Researcher: The target is a bacterial thioredoxin family protein: MSSTWSCEAESAVKIQILGTGCAKCQKLAQVAEQAAGELGLAYEMEKVTDPMRMAQMGVMRTPALAVDGVVKLSGRVPEAAELKLLLGAPR

The starting design is an antibody Fv: VH: EVQLVQSGAEVKKPGESLKISCKGSGYTFTNQYIGWVRQMPGKGLEWMGDILINISESYYSEKFKVQVTISADKSISTAYLQWSSLKASDTAMYYCARHKGPRIFAFAYWGQGTLVTVSS VL: DIVMTQTPLSLSVTPGQPASISCRSSQSLVESYGKILLHWYLQKPGQSPQLLIYEVSNRFEGVPDRFSGSGSGTDFTLKISRVEAEDVGVYYCMQDTEESSTFGQGTKVEIK

Modelled complex:
């Protein structure tokens, strides 16, 4: 018996790391990859380094993290546990 | 038009708590920083910290980070500055300010100020 | 935190004459964002501060063209080509970084 009635939506999470590539920015990317991996998320990671684009997203304090274009944190690097809560929240 | 309206003047004693407010109107409050600036009597402006309202993420100058708490309630477009235990040296005018927009990080809009007087 | 140092701290100007205010940072502002977030504010007597110049040289809306800003690195200048009575007050420079912001001490401008 076929189960062809399943509805699947693409659920890849777009994770954006905003910053100029400093040590804190690299650390945030590492913690975000760890958190996404522990959650088993399908994700894409983009590094946003253009100051004009960061300003358009309303970010002054870096590093920052956005999920699908929505800023979730700014100006710090949290522990992986906190990021898992942020990445696990409804999009 | 953008407006920032602060709560009224306060007269307090040392050791008392206090929470003052800054209510914004005339714009979308999300993805905006609200800053708090202290001016002691006869002195210059001091940046105390700011908050990104949408996510309630607060940022403090080193001088103030253990002395005050900056918070917000985005549902009513309001930022707060609070002390758990006031000192006489907290006597000052306190301004809130907001950036012009997402591409301009200069404080374009200022509240009218809240005078806080702390005396025995 | 970056320290912002203004000179002079007080300035007395004959009406119609130019004025110049210097702001020096303890480290280069270009480093903090790839963009120079250096701004100038005026606080007139009894009023809240108001924005004059943002990002070194851009006049905020409604600011007369007698006000101009310039500079780079650690050295920035506000110039008033012809001081008027309404220009009296205390002028502040301010910088932003990725983590914090800092005002200069202020420059009081008076008419003599």
């Amino acid at each position: 018996m076929s189960s062809t009635w399943s509805c699947e939506a693409e659920s890849a999470v777009k994770i954006q790391i905003l910053g100029t590539g400093c040590a804190k920015c690299q650390k945030l990317a590492q913690v975000a990859e760890q958190a996404a991996g522990e959650l088993g998320l399908a994700y894409e990671m983009e590094k946003v380094t253009d100051p004009m684009r960061m300003a358009q997203m309303g970010v002054m304090r870096t590093p920052a993290l956005a999920v699908d274009g929505v800023v979730k944190l700014s100006g710090r690097v949290p522990e992986a546990a906190e990021l898992k809560l942020l990445l696990g929240a409804p999009r | 038009e953008v407006q920032l309206v602060q709560s009224g003047a306060e007269v307090k004693k040392p050791g008392e708590s206090l929470k003052i407010s800054c209510k914004g109107s005339g714009y979308t409050f999300t993805n905006q920083y609200i800053g708090w600036v202290r001016q002691m009597p006869g002195k210059g402006l001091e940046w105390m910290g700011d908050i990104l309202i949408n996510i309630s993420e607060s940022y403090y100058s080193e001088k103030f980070k253990v002395q005050v708490t900056i918070s917000a309630d985005k549902s009513i477009s309001t930022a707060y500055l609070q002390w758990s235990s006031l000192k006489a040296s907290d006597t000052a005018m306190y301004y809130c300010a907001r950036h012009k927009g997402p591409r301009i990080f200069a404080f374009a809009y200022w509240g009218q100020g809240t005078l806080v007087t702390v005396s025995s | 935190d970056i320290v912002m140092t203004q000179t002079p701290l007080s300035l007395s100007v004959t009406p119609g004459q130019p004025a110049s205010i210097s702001c020096r940072s303890s480290q280069s502002l270009v480093e903090s964002y790839g963009k120079i977030l250096l701004h100038w504010y005026l606080q007139k007597p009894g009023q809240s501060p108001q924005l004059l110049i943002y990002e070194v040289s851009n006049r905020f809306e409604g600011v007369p063209d007698r006000f101009s800003g310039s500079g780079s690195g650690t050295d920035f200048t506000l110039k008033i080509s012809r001081v008027e009575a309404e220009d009296v007050g205390v002028y502040y420079c301010m910088q932003d970084t990725e983590e914090s912001s800092t005002f200069g001490q202020g420059t009081k401008v008076e008419i003599k």

How does it sit on the target?

Modeller: Every structure and outcome here is a prediction, untested by experiment. Binder residues carry HC or LC, for heavy or light chain, and are numbered sequentially along each chain. All other residues are the target's.

HC Tyr33 and HC Phe105 lie against the target loop around Met60, while HC Asp50 forms a salt bridge with Arg61 and LC Glu98 hydrogen-bonds to Thr62. Along a target strand, HC Ile55 covers Val71 to Leu73 and HC Tyr59 bonds to Ser74. HC Glu57 pairs with Arg76, and HC Arg103 and LC Tyr33 reach the helix running from Pro51.

Researcher: The first round is HC R103V/LC Y33L. HC Arg103 rests on Gln56, and LC Tyr33 on Pro51 and Met54. How would these mutations change the interaction?

Modeller: They are predicted to strengthen it, so this variant becomes the reference, the design that later mutations build on. HC Val103 meets Ala55 and Gln56, while LC Leu33 keeps Met54. Compact nonpolar side chains may suit this helix, though neither mutation can take the credit alone.

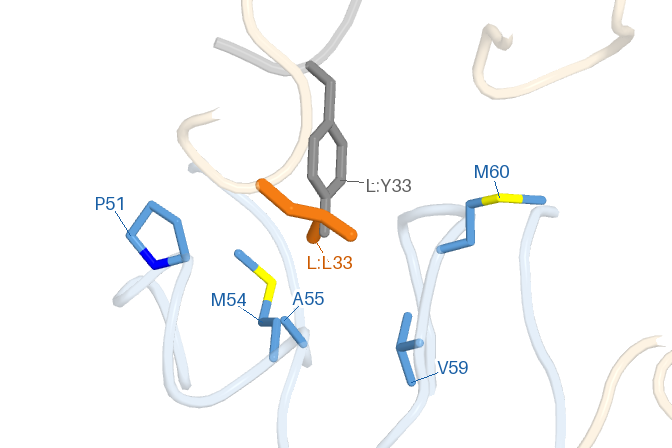
LC Y33L near target Pro51, Met54 and Met60, with the old binder laid onto the new pose, the old side chain gray, the new one orange and target residues blue. Each close-up shows one of several predicted models, with close polar atoms joined by dashes; the text goes by what most predictions agree on, which may be fewer bonds.

Researcher: In HC Y33A/Y59W, HC Tyr33 lies on Met60 and bonds to its backbone, while HC Tyr59 lies on Arg61 and bonds to the Ser74 backbone. If built, would this variant beat the reference?

Modeller: Probably not; it is predicted to fall far short. No reliable pose emerges, so the new contacts are unknown. Losing tyrosine bonds to the target backbone is a plausible cause.

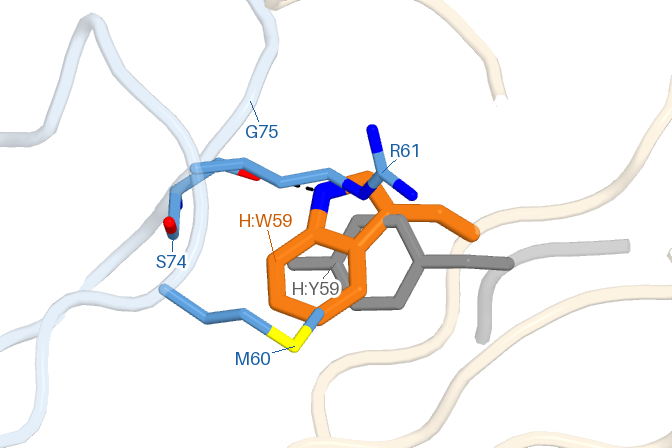
HC Y59W with target Met60, Arg61 and Ser74.

Researcher: LC Asp96 has no steady contact with the target in the reference. If I introduce LC D96Q, does binding go down?

Modeller: No, predicted binding goes up, and this becomes the reference. LC Gln96 only grazes Met60. Elsewhere, HC Tyr33 gains a bond to the Gly58 backbone and LC Glu98 to the Thr62 backbone, while HC His99 leaves Met60. Removing a charge beside the methionine may help the loop settle against its other partners.

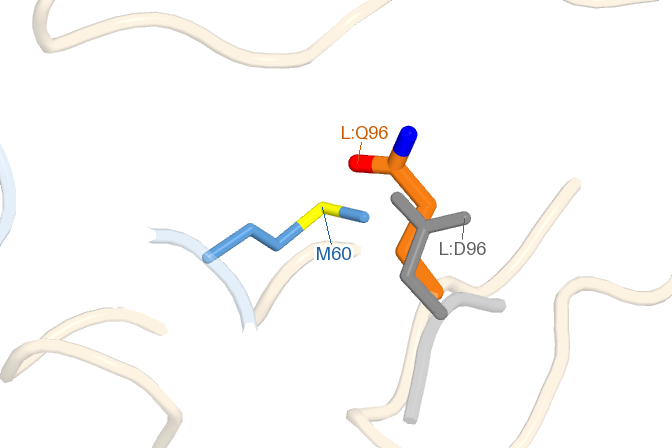
LC D96Q beside target Met60.

Researcher: HC Val103 sits against Ala55 and Gln56. Sort HC V103W into a bin: stronger binder, weaker binder or no change.

Modeller: Weaker binder, as modelled, so valine stays. HC Trp103 reaches Met52 and keeps Gln56 but gives up Ala55. The indole may be too bulky to nestle against the helix.

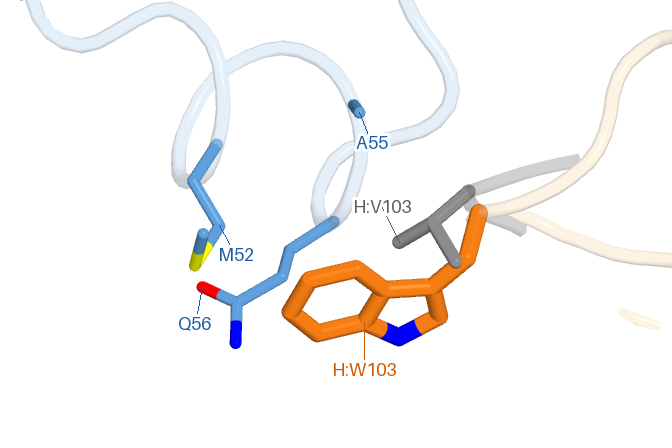
HC V103W with target Met52, Ala55 and Gln56.

Researcher: HC Asn31 bonds to the Met57 backbone and touches Gly58. HC Phe105 spans Ala55, Gly58, Val59 and Met60. What does HC N31S/F105I do to affinity?

Modeller: It lowers the predicted affinity. HC Ser31 hardly reaches Gly58, and HC Ile105 holds only Met60. HC His99 returns to Met60, but HC Val103 leaves the helix and HC Tyr33 loses its Gly58 bond. The smaller side chains seem to cover this surface less well, though their shares of the loss are unclear.

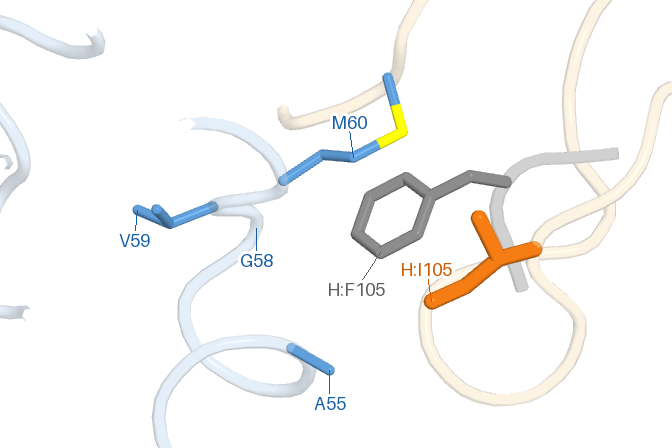
HC F105I with target Ala55, Gly58, Val59 and Met60.

Researcher: HC Ile55 lies along Val71, Lys72 and Leu73, and LC Ser32 just brushes Met60. Is HC I55T/LC S32D a gain or a loss for binding?

Modeller: Seemingly a large loss, and the prediction offers no dependable pose. Threonine puts a hydroxyl into a nonpolar contact, and aspartate brings a charge near methionine. Either could be responsible.

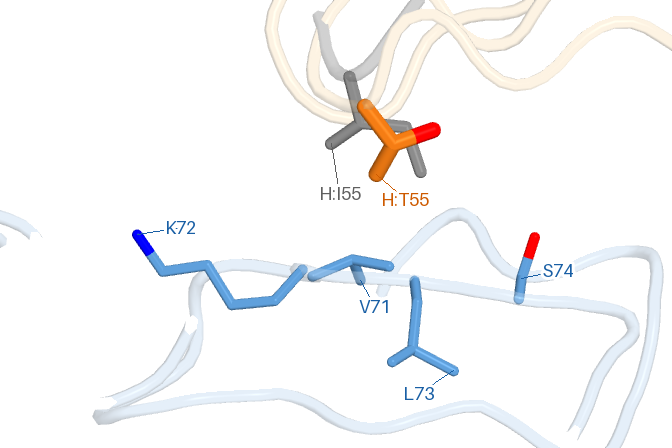
HC I55T along target Val71 to Ser74.

Researcher: HC Leu52 makes only glancing contact with Ser74. How would HC L52W change the interaction?

Modeller: It is expected to strengthen it, and the variant becomes the reference. HC Trp52 lies against Gly58, Val59, Val71 and Ser74. Its broad ring probably fills space between the target's loop and strand, outweighing the lost bond from HC Asn31 to the Met57 backbone.

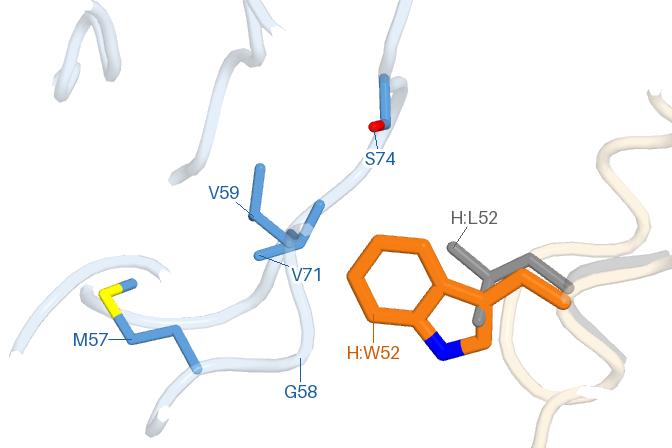
HC L52W among target Gly58, Val59, Val71 and Ser74.

Researcher: HC Asp50 pairs with Arg61, and HC Phe105 now covers Ala55, Gly58 and Met60. Assuming HC D50P/F105Y were built, would it outbind the reference?

Modeller: Probably not; it is computed to be far weaker, with no trustworthy pose. Proline removes the salt bridge and may distort the backbone, while tyrosine adds a hydroxyl that could be costly to bury. This round cannot separate those effects.

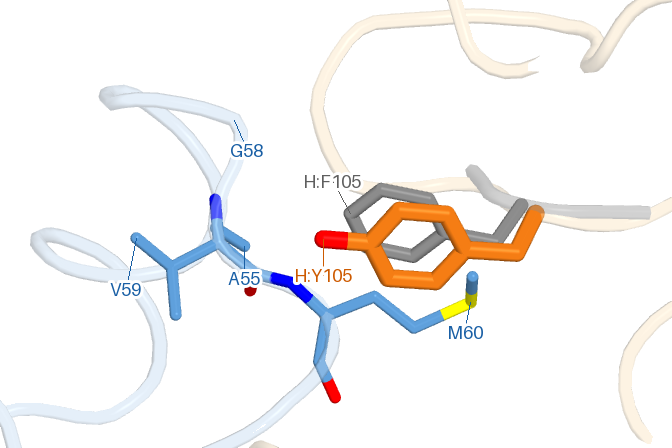
HC F105Y, laid onto the earlier design's pose, with target Ala55, Gly58 and Met60.

Researcher: If I introduce HC F105I alone, replacing that ring on Ala55, Gly58 and Met60, does binding go down?

Modeller: Yes, predicted binding drops sharply. HC Ile105 keeps only Met60, and HC Val103 loses Ala55, although HC His99 picks up Met60. A branched side chain apparently cannot span helix and loop as the flat ring does.

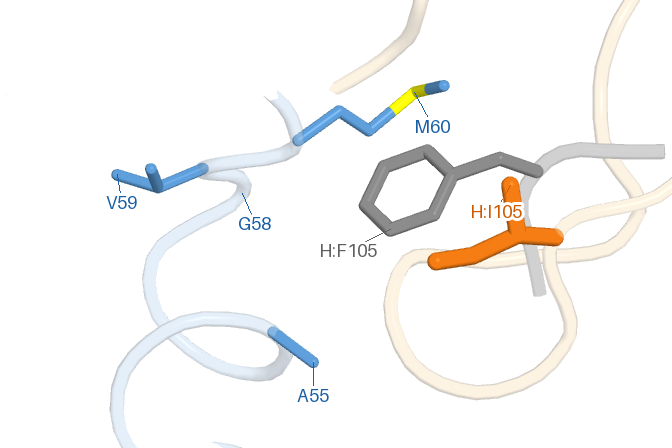
HC F105I beside target Ala55, Gly58, Val59 and Met60.

Researcher: HC F105S replaces the same ring, with the same partners. Stronger binder, weaker binder or no change?

Modeller: Weaker binder, by prediction. HC Ser105 also retains just Met60, while LC Leu33 gains Pro51. Lost coverage is again the likely cause, but the contacts don't clearly explain why serine costs less than isoleucine.

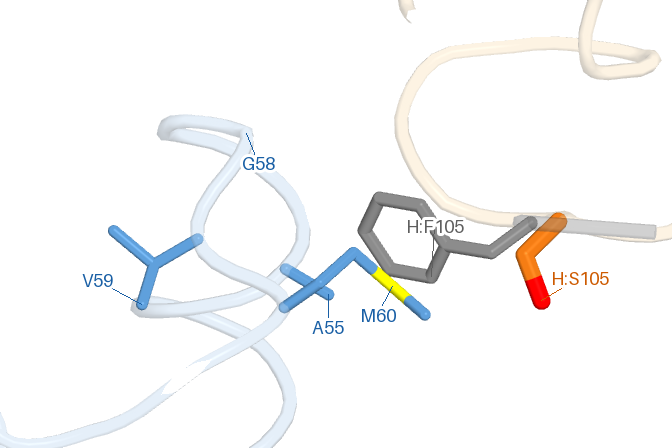
HC F105S with target Ala55, Gly58, Val59 and Met60.

Researcher: HC F105Q/LC E98T changes that ring along with LC Glu98, which touches and hydrogen-bonds to both Arg61 and Thr62. What does the pair do to affinity?

Modeller: It lowers the computed affinity greatly, and the pose is too uncertain to read. Glutamine lacks the aromatic face and threonine has a shorter reach than glutamate, so the hold on both ends of the loop may suffer.

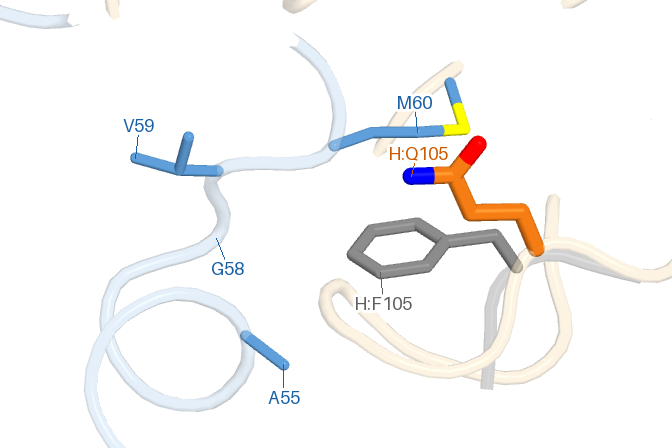
HC F105Q, laid onto the earlier design's pose, with target Ala55, Gly58 and Met60.

Researcher: HC I55V trims the side chain lying on Val71, Lys72 and Leu73. A gain or a loss, in your view?

Modeller: Seemingly a loss in predicted binding. HC Val55 keeps Val71 and Lys72 but misses Leu73, suggesting that isoleucine's extra carbon supplies useful reach along the strand.

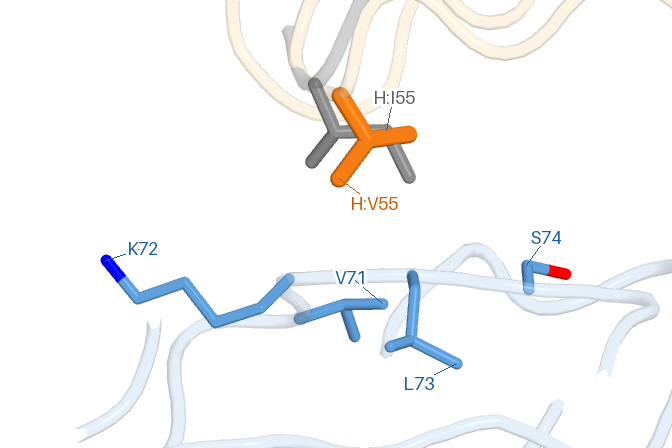
HC I55V along target Val71 to Ser74.

Researcher: HC Tyr33 rests on Met60 and bonds to the backbone of Gly58 and Met60. How would HC Y33A alone change the interaction?

Modeller: It is predicted to weaken it severely, leaving no credible pose. Alanine offers neither the ring nor the hydroxyl, which probably anchor the loop together. This mutation could account for the earlier HC Y33A/Y59W result, so the effect of HC Y59W stays unknown.

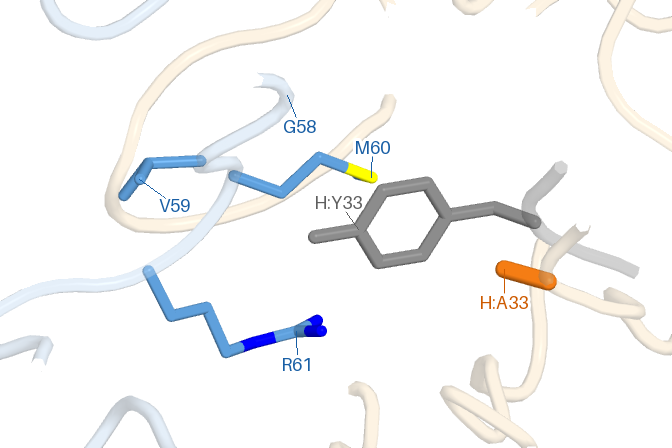
HC Y33A beside target Gly58 to Arg61.

Researcher: HC Ile55 covers Val71 to Leu73, and LC Leu33 now only skims Pro51, Val59 and Met60. Would HC I55L/LC L33Y, if built, beat the reference?

Modeller: Probably not; its modelled binding falls far short. Yet HC Leu55 keeps the same strand partners, and LC Tyr33 touches Pro51, Met54, Ala55 and Met60 while bonding to the backbone from Val59 to Arg61. The contacts don't explain the loss, and neither mutation can be singled out.

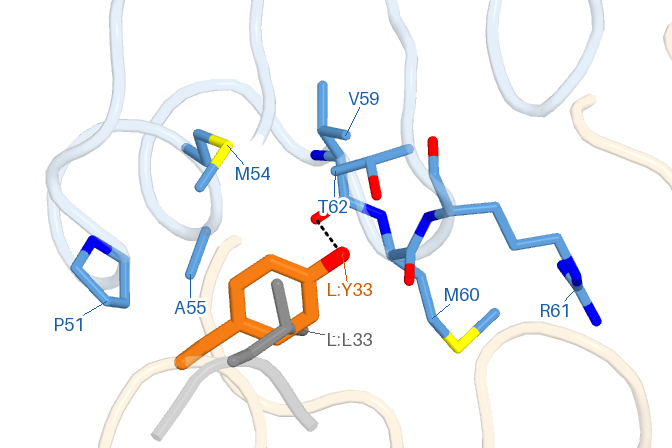
LC L33Y with target Pro51, Met54, Ala55 and Val59 to Thr62.

Researcher: HC Trp52 lies against Gly58, Val59, Val71 and Ser74. If I introduce HC W52R, does binding go down?

Modeller: Yes, it is expected to drop steeply. HC Arg52 bonds to the Met57 and Gly58 backbone and still touches Gly58 and Val71, but loses Val59 and Ser74. HC Glu57 gains contacts with Leu73 and Ser74. The new bonds probably cannot repay losing the ring and placing a charge in a largely nonpolar spot.

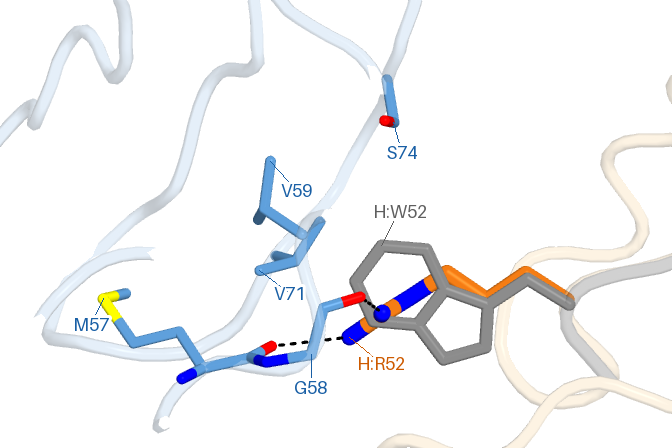
HC W52R among target Met57, Gly58, Val59, Val71 and Ser74.

Researcher: LC Glu98 touches and bonds to Arg61 and Thr62. Which bin takes LC E98Q: stronger, weaker or no change?

Modeller: No meaningful change is predicted, so the reference keeps glutamate. LC Gln98 loses some packing against Thr62 but preserves the hydrogen bonds, which suggests that they matter more here than the charge.

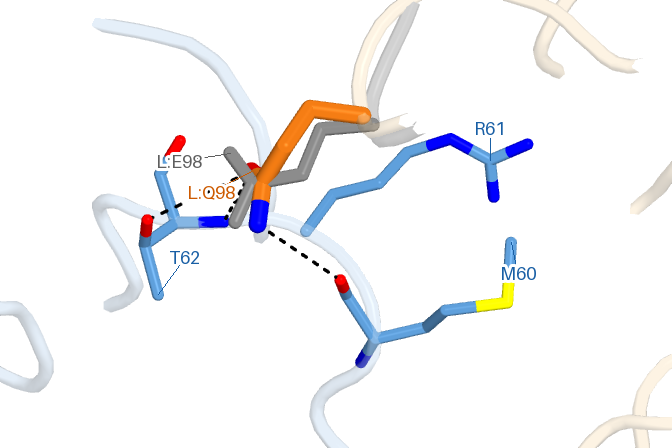
LC E98Q with target Met60, Arg61 and Thr62.

Researcher: Which design comes out best overall?

Modeller: The one carrying HC L52W/R103V and LC Y33L/D96Q. It is predicted to bind far better than the start, with a confidently modelled interface. Its sequence is: VH: EVQLVQSGAEVKKPGESLKISCKGSGYTFTNQYIGWVRQMPGKGLEWMGDIWINISESYYSEKFKVQVTISADKSISTAYLQWSSLKASDTAMYYCARHKGPVIFAFAYWGQGTLVTVSS VL: DIVMTQTPLSLSVTPGQPASISCRSSQSLVESLGKILLHWYLQKPGQSPQLLIYEVSNRFEGVPDRFSGSGSGTDFTLKISRVEAEDVGVYYCMQQTEESSTFGQGTKVEIK

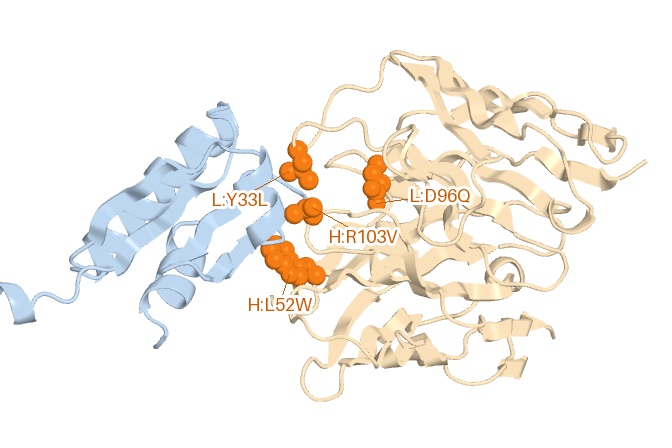
The whole final complex, with the target pale blue, the binder pale orange and side chains that differ from the start as orange spheres.

Researcher: What does this target want from a binder?

Modeller: The predictions favor aromatic side chains around the loop from Gly58 to Met60: HC Tyr33 to bond to its backbone, HC Phe105 to link it to the helix, and HC Trp52 to link it to the strand. Beside these, they favor compact valine at HC 103, isoleucine's reach at HC 55 and neutral glutamine at LC 96. Leucine at LC 33 is supported only by paired mutations.

The best design also keeps HC Asp50 and HC Glu57 opposite Arg61 and Arg76, and HC Tyr59 bonded to Ser74, though no round isolates their worth. At LC 98, either glutamate or glutamine serves as a partner for Thr62.

The predictions argue against stripping the rings from HC 33 or HC 105, putting arginine at HC 52, adding tryptophan's bulk at HC 103 or shortening HC 55.